Researcher: The target is an archaeal CheW-like domain-containing protein: MKILTFSIGNSTYGIDIKYVRQALFRIKIEEYQSGRDYILGVVDIKGTLYPVVDFGMLLKGQESLGEYFIVLTTSNGGFVGKVDSILGIADISERILDSQVSVSDTLSPYVMGAAKVNGKIIFIVDVEKIIEAI

The starting nanobody, numbered sequentially along its chain, is: EVQLVESGGGTVQPGGSLRLSCEVSGTFFRILTMGWDRQAPGKQRELVATIKSDGSTNYADSVKGRFAISRDKDKNTVYLEMNNLKPEDTAVYYCDVWTEDTRTRNYDFSWGQGTQVTVSS

The two are predicted to dock like this:
Amino acid sequence: MKILTFSIGNSTYGIDIKYVRQALFRIKIEEYQSGRDYILGVVDIKGTLYPVVDFGMLLKGQESLGEYFIVLTTSNGGFVGKVDSILGIADISERILDSQVSVSDTLSPYVMGAAKVNGKIIFIVDVEKIIEAI
Amino acid sequence: EVQLVESGGGTVQPGGSLRLSCEVSGTFFRILTMGWDRQAPGKQRELVATIKSDGSTNYADSVKGRFAISRDKDKNTVYLEMNNLKPEDTAVYYCDVWTEDTRTRNYDFSWGQGTQVTVSS
């Protein structure tokens, strides 16, 4: 499967490219009072408003410091994730996803697995679970 | 914004060869990764081959040794040489591209409309 890889701090994450529409450099975020520290506001993309999620806060408990925003779509709606850097496209085996991760103890509940690519651990993000929570 | 045009599909006998082409056009873009996916009737779309801007390639196990991906940087065109074709290679083949817009620094992932490859028994 193809994943878009990105960084938050020293950690590397991946999202199945089927959810990824684009990654935007710097956007205008309209303020929105949500009561959740990981919701940065909303963004208007071609007339549609999307919630903007700080993936650093959601996935690592620390603010994302970068300028890139991944536009994600699912059958249940879309949202935008703020990240530190876009790293590129990687190809991974789906079997590796099942063998590496406990969601209960050491990682965000929004990480569904991990893959090892060229000696680097890539945490695979559960986009469907994120859209359900927001 | 980019446009992708695939060509080179058709019908061949088992053991035959085809070359697919995909031309990427537009303004203010840089290609980072190009590739080919395929979808047979009633099956999920699957990765066939990829080529990155540094020339590195990757192939699905089912096509290794039979297919070769290459790129013409001067024409922004990717090719898929398909040799020793089998009935199971029958599918619609889609070109895909990961690009950077050089003015905005945005990234886009785009697909073509596909070209039919049929390997008749």
């Amino acid at each position: 499967m193809k994943i878009l890889t990105f960084s938050i701090g020293n950690s590397t994450y991946g999202i199945d490219i089927k959810y990824v529409r684009q990654a935007l450099f710097r956007i205008k975020i309209e303020e929105y009072q949500s009561g959740r520290d990981y919701i940065l506001g909303v963004v208007d993309i071609k007339g549609t408003l999307y919630p903007v999620v700080d993936f650093g806060m959601l996935l690592k408990g620390q603010e994302s410091l970068g300028e890139y925003f991944i536009v994600l779509t699912t059958s249940n709606g879309g949202f935008v994730g703020k990240v530190d850097s876009i790293l590129g496209i990687a190809d991974i085996s789906e079997r590796i996803l099942d063998s590496q991760v406990s969601v209960s103890d050491t990682l965000s509940p929004y990480v569904m697995g991990a893959a090892k690519v060229n000696g680097k651990i890539i945490f695979i993000v559960d986009v469907e679970k994120i859209i359900e929570a927001i | 914004e980019v446009q992708l045009v695939e060509s080179g599909g058709g019908t061949v006998q088992p053991g035959g060869s085809l070359r697919l082409s995909c031309e990427v056009s537009g303004t203010f873009f840089r290609i980072l990764t190009m590739g080919w996916d395929r979808q047979a009737p009633g099956k999920q779309r699957e990765l066939v081959a990829t080529i990155k801007s540094d020339g590195s390639t990757n192939y699905a196990d089912s096509v290794k040794g039979r297919f070769a991906i290459s790129r013409d940087k001067d024409k922004n065109t990717v090719y898929l040489e398909m040799n020793n074709l089998k009935p199971e290679d029958t599918a619609v083949y889609y070109c895909d591209v990961w690009t950077e817009d050089t003015r905005t620094r945005n990234y886009d992932f785009s697909w073509g409309q596909g070209t039919q490859v049929t390997v008749s028994s």

Modeller: All structures and outcomes here are computed predictions, with no laboratory measurement behind them.

Researcher: Should T104S+D108T, in CDR3, be considered a downgrade from the starting design?

Modeller: No, it is a predicted upgrade and becomes the baseline. Binder position 104 only grazes the target's Phe25, before and after. Thr108 keeps the aspartate's hydrogen bond to target Gln22 and also packs against it. Threonine's methyl group may improve the fit, though the two substitutions are not separated.

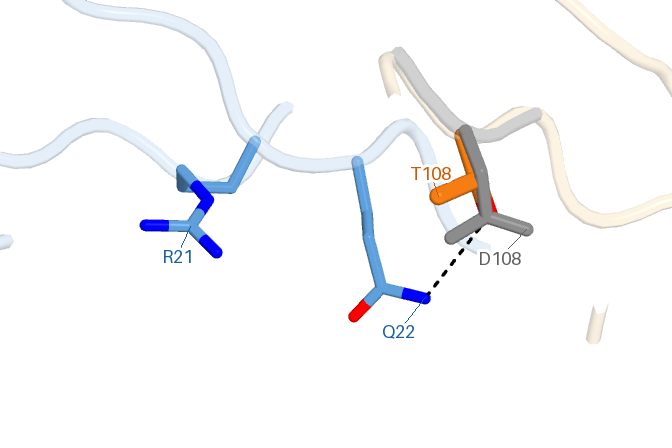
D108T beside target Arg21 and Gln22, with the old side chain gray, the new one orange and target residues blue. Dashes in these pictures mark polar contacts in a single prediction; the discussion ignores those that don't recur across predictions.

Researcher: Would Y107F+T108V, also in CDR3, lose grip on the target?

Modeller: Yes, its modelled grip loosens, so the baseline stays. Phe107 preserves the tyrosine's backbone hydrogen bond to target Ala23 and its packing on Ala23, Tyr68 and Ile86. Val108 has no hydroxyl, loses the hydrogen bond to target Gln22 and hardly reaches it. That is a plausible cause, but Tyr107's hydroxyl goes too.

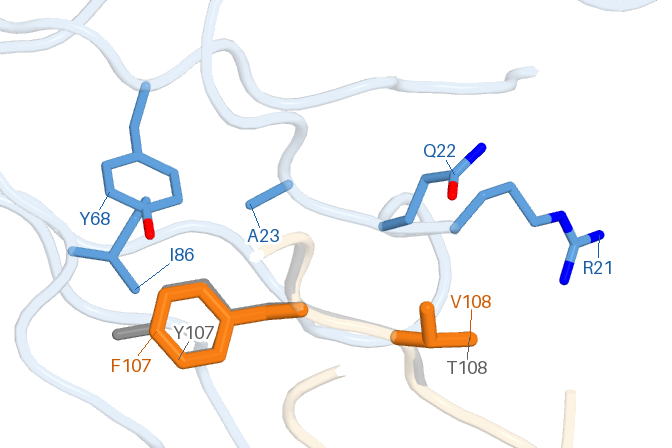
Y107F+T108V with target Gln22, Ala23, Tyr68 and Ile86.

Researcher: Where does T50L+N58R+R105Y land relative to the baseline?

Modeller: Far below it, with no reliable pose predicted. In the baseline's CDR2, Thr50 hydrogen-bonds to target Asp91 and Asn58 packs against it. In CDR3, Arg105 lies on target Phe25 and its backbone bonds to Tyr68. Leucine cannot replace Thr50's bond, but any of the three substitutions could be responsible.

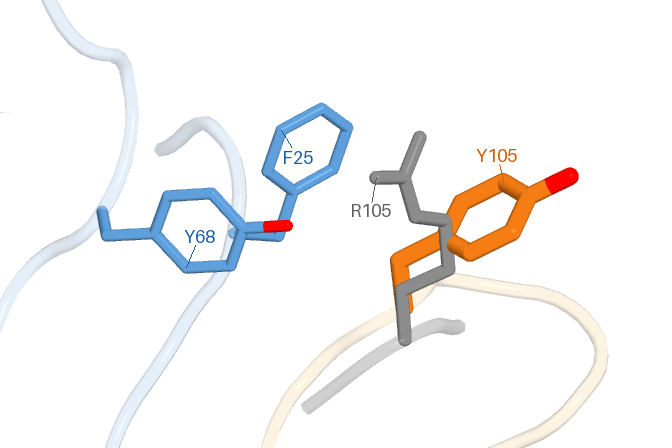
R105Y near target Phe25 and Tyr68.

Researcher: Does T33A+K52Y+F109P, with one substitution in each CDR, bring about stronger binding?

Modeller: Yes, stronger binding is predicted, and this becomes the baseline. Ala33 packs on target Ile89, which threonine only brushed. Tyr52 trades lysine's hydrogen bond to the Ile89 backbone for packing on target Lys2, Ile89, Ala90 and Asp91. Pro109 gives up phenylalanine's packing on target Ile17 and, lacking an amide hydrogen, the backbone bond to Arg21.

The pose also shifts. Binder Leu32 gains target Gly88 and Ile89, and binder Trp98 leaves target Leu4 for Ile17. The salt bridge from framework Asp37 to target Lys2 disappears, as does binder Thr50's bond to Asp91. Broader packing along the target's strand may outweigh these losses, but no single substitution can take the credit.

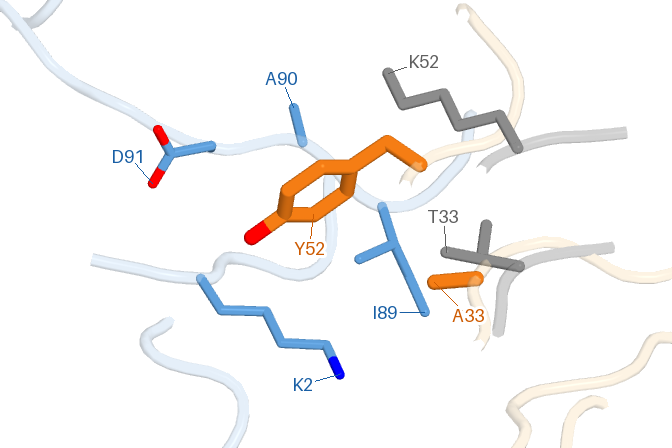
K52Y and T33A with target Lys2, Ile89, Ala90 and Asp91.

Researcher: Does W98T, in CDR3, weaken the interaction?

Modeller: Yes, the predicted interaction weakens greatly, and the variant is dropped. Binder Trp98 spans target Ile17, Val20, Gln22 and Ile89, whereas threonine reaches only Ile89. As the pose shifts, binder Pro109 and Trp111 settle on Ile17, but Leu32 loses target Gly88 and Ile89, and Tyr52 loses target Ala90. This largely hydrophobic patch seems to need a large side chain to bridge it.

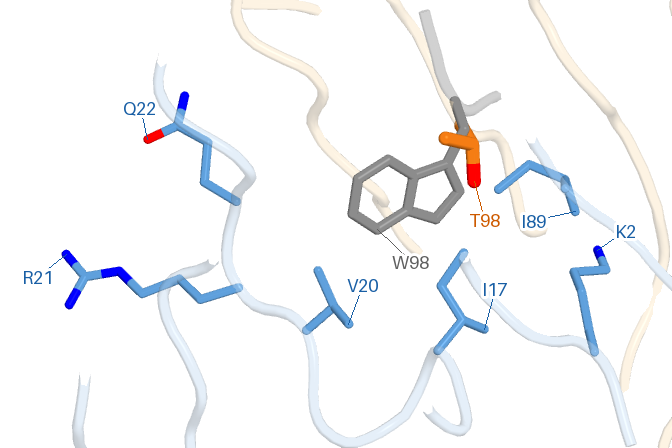
W98T among target Ile17, Val20, Gln22 and Ile89.

Researcher: Is N106V, in CDR3, harmful or helpful to the complex?

Modeller: Very harmful in the prediction, which finds no convincing pose. Binder Asn106 packs on target Leu24 and hydrogen-bonds to the Phe25 backbone. Valine's side chain cannot form that bond, which suggests this strand edge needs a well-placed polar partner.

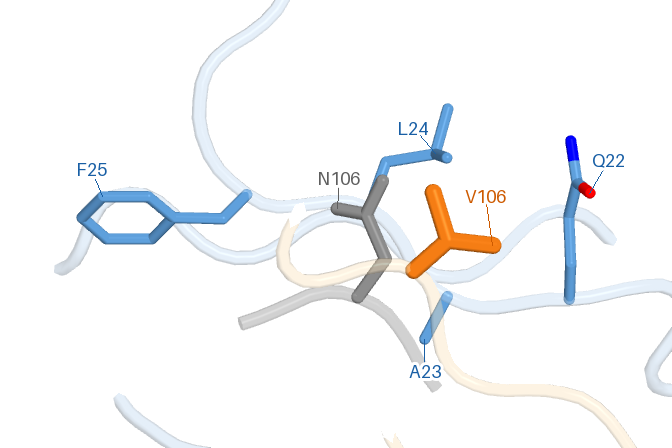
N106V beside target Ala23, Leu24 and Phe25.

Researcher: Should S104D, in the same loop, count as a downgrade?

Modeller: Yes, a large predicted downgrade. Serine and aspartate both only skim target Phe25, so local contacts do not explain it. Elsewhere, binder Leu32 loses target Gly88 and binder Ala33 loses target Ile89. The added charge might disturb how the loop sits, but that is conjecture.

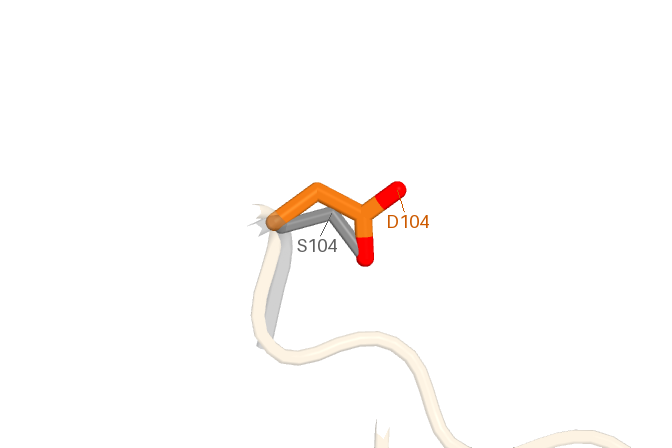
S104D, with no target residue close enough to be drawn.

Researcher: Would N58Y+W98S+N106D loosen the binder's grip?

Modeller: Yes, its expected grip is far looser, and the pose is unresolved. The variant replaces binder Asn58, which bonds to target Asp91, strips away the Trp98 ring, and swaps Asn106's amide for a carboxylate that cannot donate a hydrogen bond. The result agrees with W98T and N106V without isolating a cause.

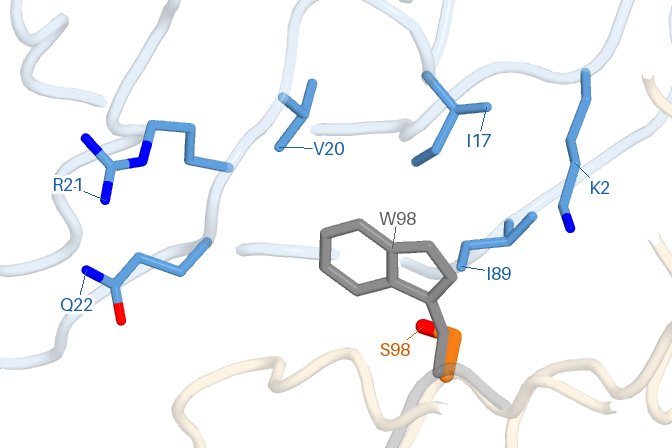
W98S laid onto the baseline's pose, near target Ile17, Val20, Gln22 and Ile89.

Researcher: Where does N58T, in CDR2, land?

Modeller: Above the baseline in the prediction, so it is carried forward. Binder Asn58 both hydrogen-bonds to and packs on target Asp91, while threonine keeps only the packing. Binder Arg105 also loses its packing on target Tyr68. These contacts do not explain the gain, but the asparagine's hydrogen bond appears dispensable.

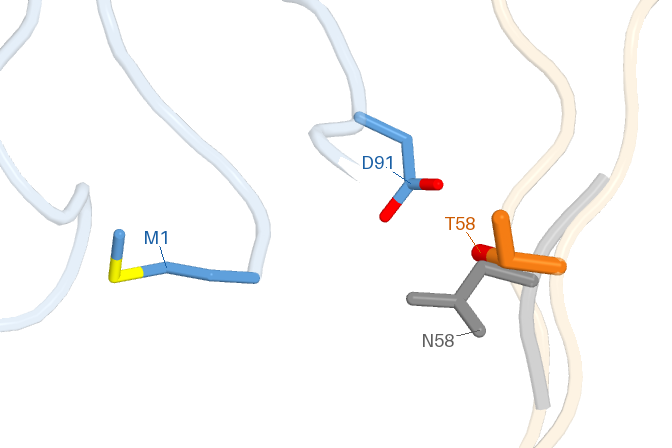
N58T beside target Met1 and Asp91.

Researcher: Does A33P+T50F+R105I give stronger binding than this baseline?

Modeller: No, predicted binding weakens sharply, leaving no dependable pose. In the baseline, Ala33 rests on target Ile89, Thr50 rests on target Lys2, and Arg105 packs on target Phe25 and bonds to Tyr68. Proline could strain CDR1, phenylalanine could crowd Lys2, and isoleucine lacks arginine's reach and polarity. Their effects cannot be told apart.

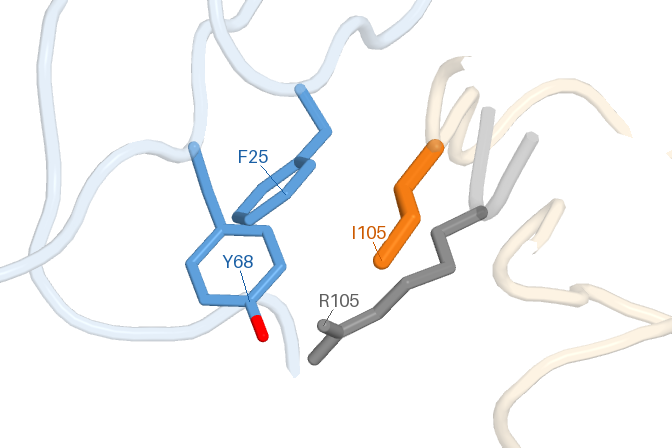
R105I near target Phe25 and Tyr68.

Researcher: Does Y52F+D54Q+R105Y weaken the interaction?

Modeller: Yes, severely according to the model, which cannot place the binder with confidence. Binder Tyr52 covers target Ile89, Ala90 and Asp91, and phenylalanine retains its ring. Asp54, also in CDR2, makes only glancing contact with the target's loop residue Asn118. Losing binder Arg105, with its contacts to target Phe25 and Tyr68, is therefore a reasonable but unproven suspect.

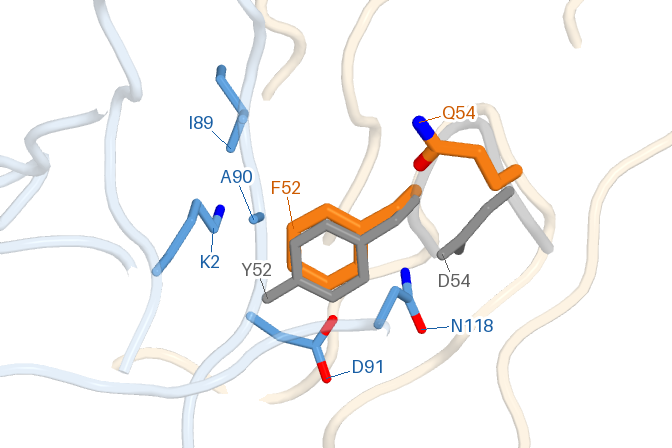
Y52F+D54Q with target Ile89, Ala90, Asp91 and Asn118.

Researcher: Is Y52D+S104G+N106H harmful or helpful?

Modeller: It is predicted to be very harmful, and no credible pose emerges. Asp52 replaces the binder's ring with a negative charge near target Asp91. Gly104 may make CDR3 more flexible, and His106 may not reproduce asparagine's bond to the target's Phe25 backbone. Any of these could contribute.

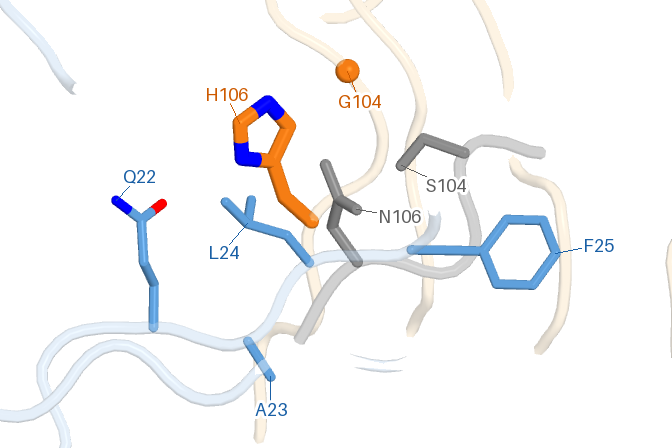
N106H and S104G with target Ala23, Leu24 and Phe25.

Researcher: Is Y52E+R105L+Y107F a downgrade from the baseline?

Modeller: Yes, a steep computed downgrade, with the pose left uncertain. Glu52 would also bring an acid near target Asp91, and Leu105 removes the binder's arginine from target Phe25 and Tyr68. Phe107 preserved its contacts in the earlier variant, making it a less obvious suspect, though it is not cleared.

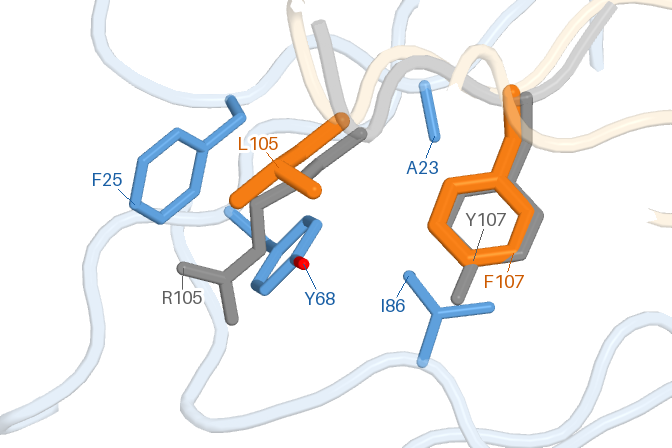
Y107F and R105L with target Ala23, Phe25, Tyr68 and Ile86.

Researcher: Would Y52W+T58F lose grip on the target?

Modeller: Yes, its predicted grip loosens drastically, without a trustworthy pose. Binder Tyr52 and Thr58 both pack on target Asp91, so enlarging them together may overcrowd that part of the strand.

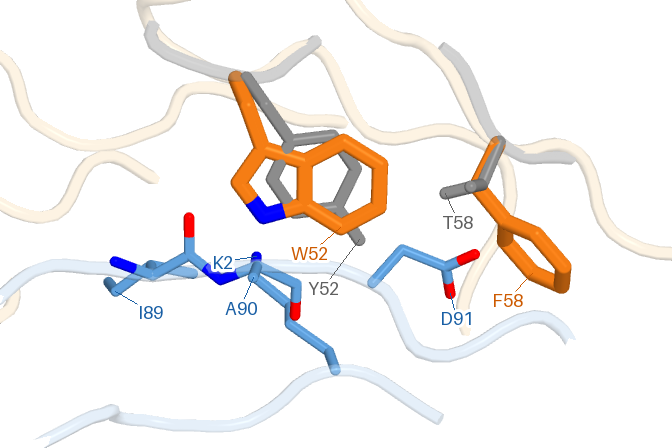
Y52W+T58F laid onto the baseline's pose, with target Lys2, Ile89, Ala90 and Asp91.

Researcher: Where does Y52F+N106V+Y107F land?

Modeller: Far below the baseline, with no well-defined complex predicted. Both binder tyrosines keep their rings and lose their hydroxyls, while Val106 forfeits the side-chain bond to the target's Phe25 backbone. N106V alone had a similar effect, so this says little about either phenylalanine.

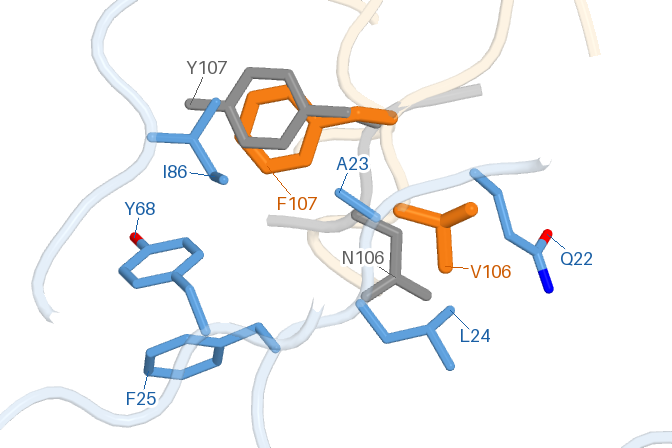
Y107F and N106V with target Ala23, Leu24, Phe25, Tyr68 and Ile86.

Researcher: Which design is best overall?

Modeller: The one carrying T33A+K52Y+N58T+T104S+D108T+F109P. It is predicted to be far better than the start, with a confidently modelled interface: EVQLVESGGGTVQPGGSLRLSCEVSGTFFRILAMGWDRQAPGKQRELVATIYSDGSTTYADSVKGRFAISRDKDKNTVYLEMNNLKPEDTAVYYCDVWTEDTRSRNYTPSWGQGTQVTVSS

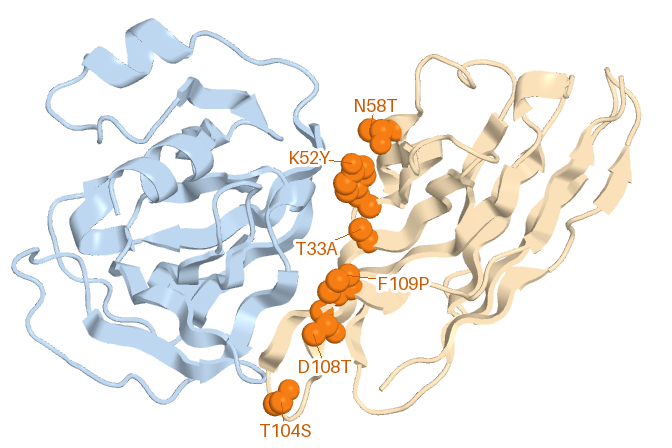
The final complex, with the target pale blue, the binder pale orange and side chains that differ from the start as orange spheres.

Researcher: What does this target want from a binder?

Modeller: The predictions favor coverage of two stretches of strand. Along target Gly88 to Asp91, they favor hydrophobic Leu32, small Ala33, aromatic Tyr52 and compact Thr58 on the binder. Nearby, binder Thr50 packs on target Lys2 and acidic Asp96 forms a salt bridge with it. The binder's large Trp98 ring links target Ile89 to Ile17, Val20 and Gln22.

Along target Ala23 to Phe25, they favor the binder's Asn106 amide and Tyr107 backbone for hydrogen bonds. The Tyr107 ring covers target Tyr68 and Ile86, while long, polar Arg105 engages target Phe25 and Tyr68.

The clearest things to avoid in the binder are shrinking Trp98, putting valine at 106 and putting aspartate at 104. Replacing Arg105, placing an acid at 52, adding bulk at 50 or 58, and removing the hydroxyls at 107 and 108 also look unfavorable, though that evidence comes only from combined substitutions.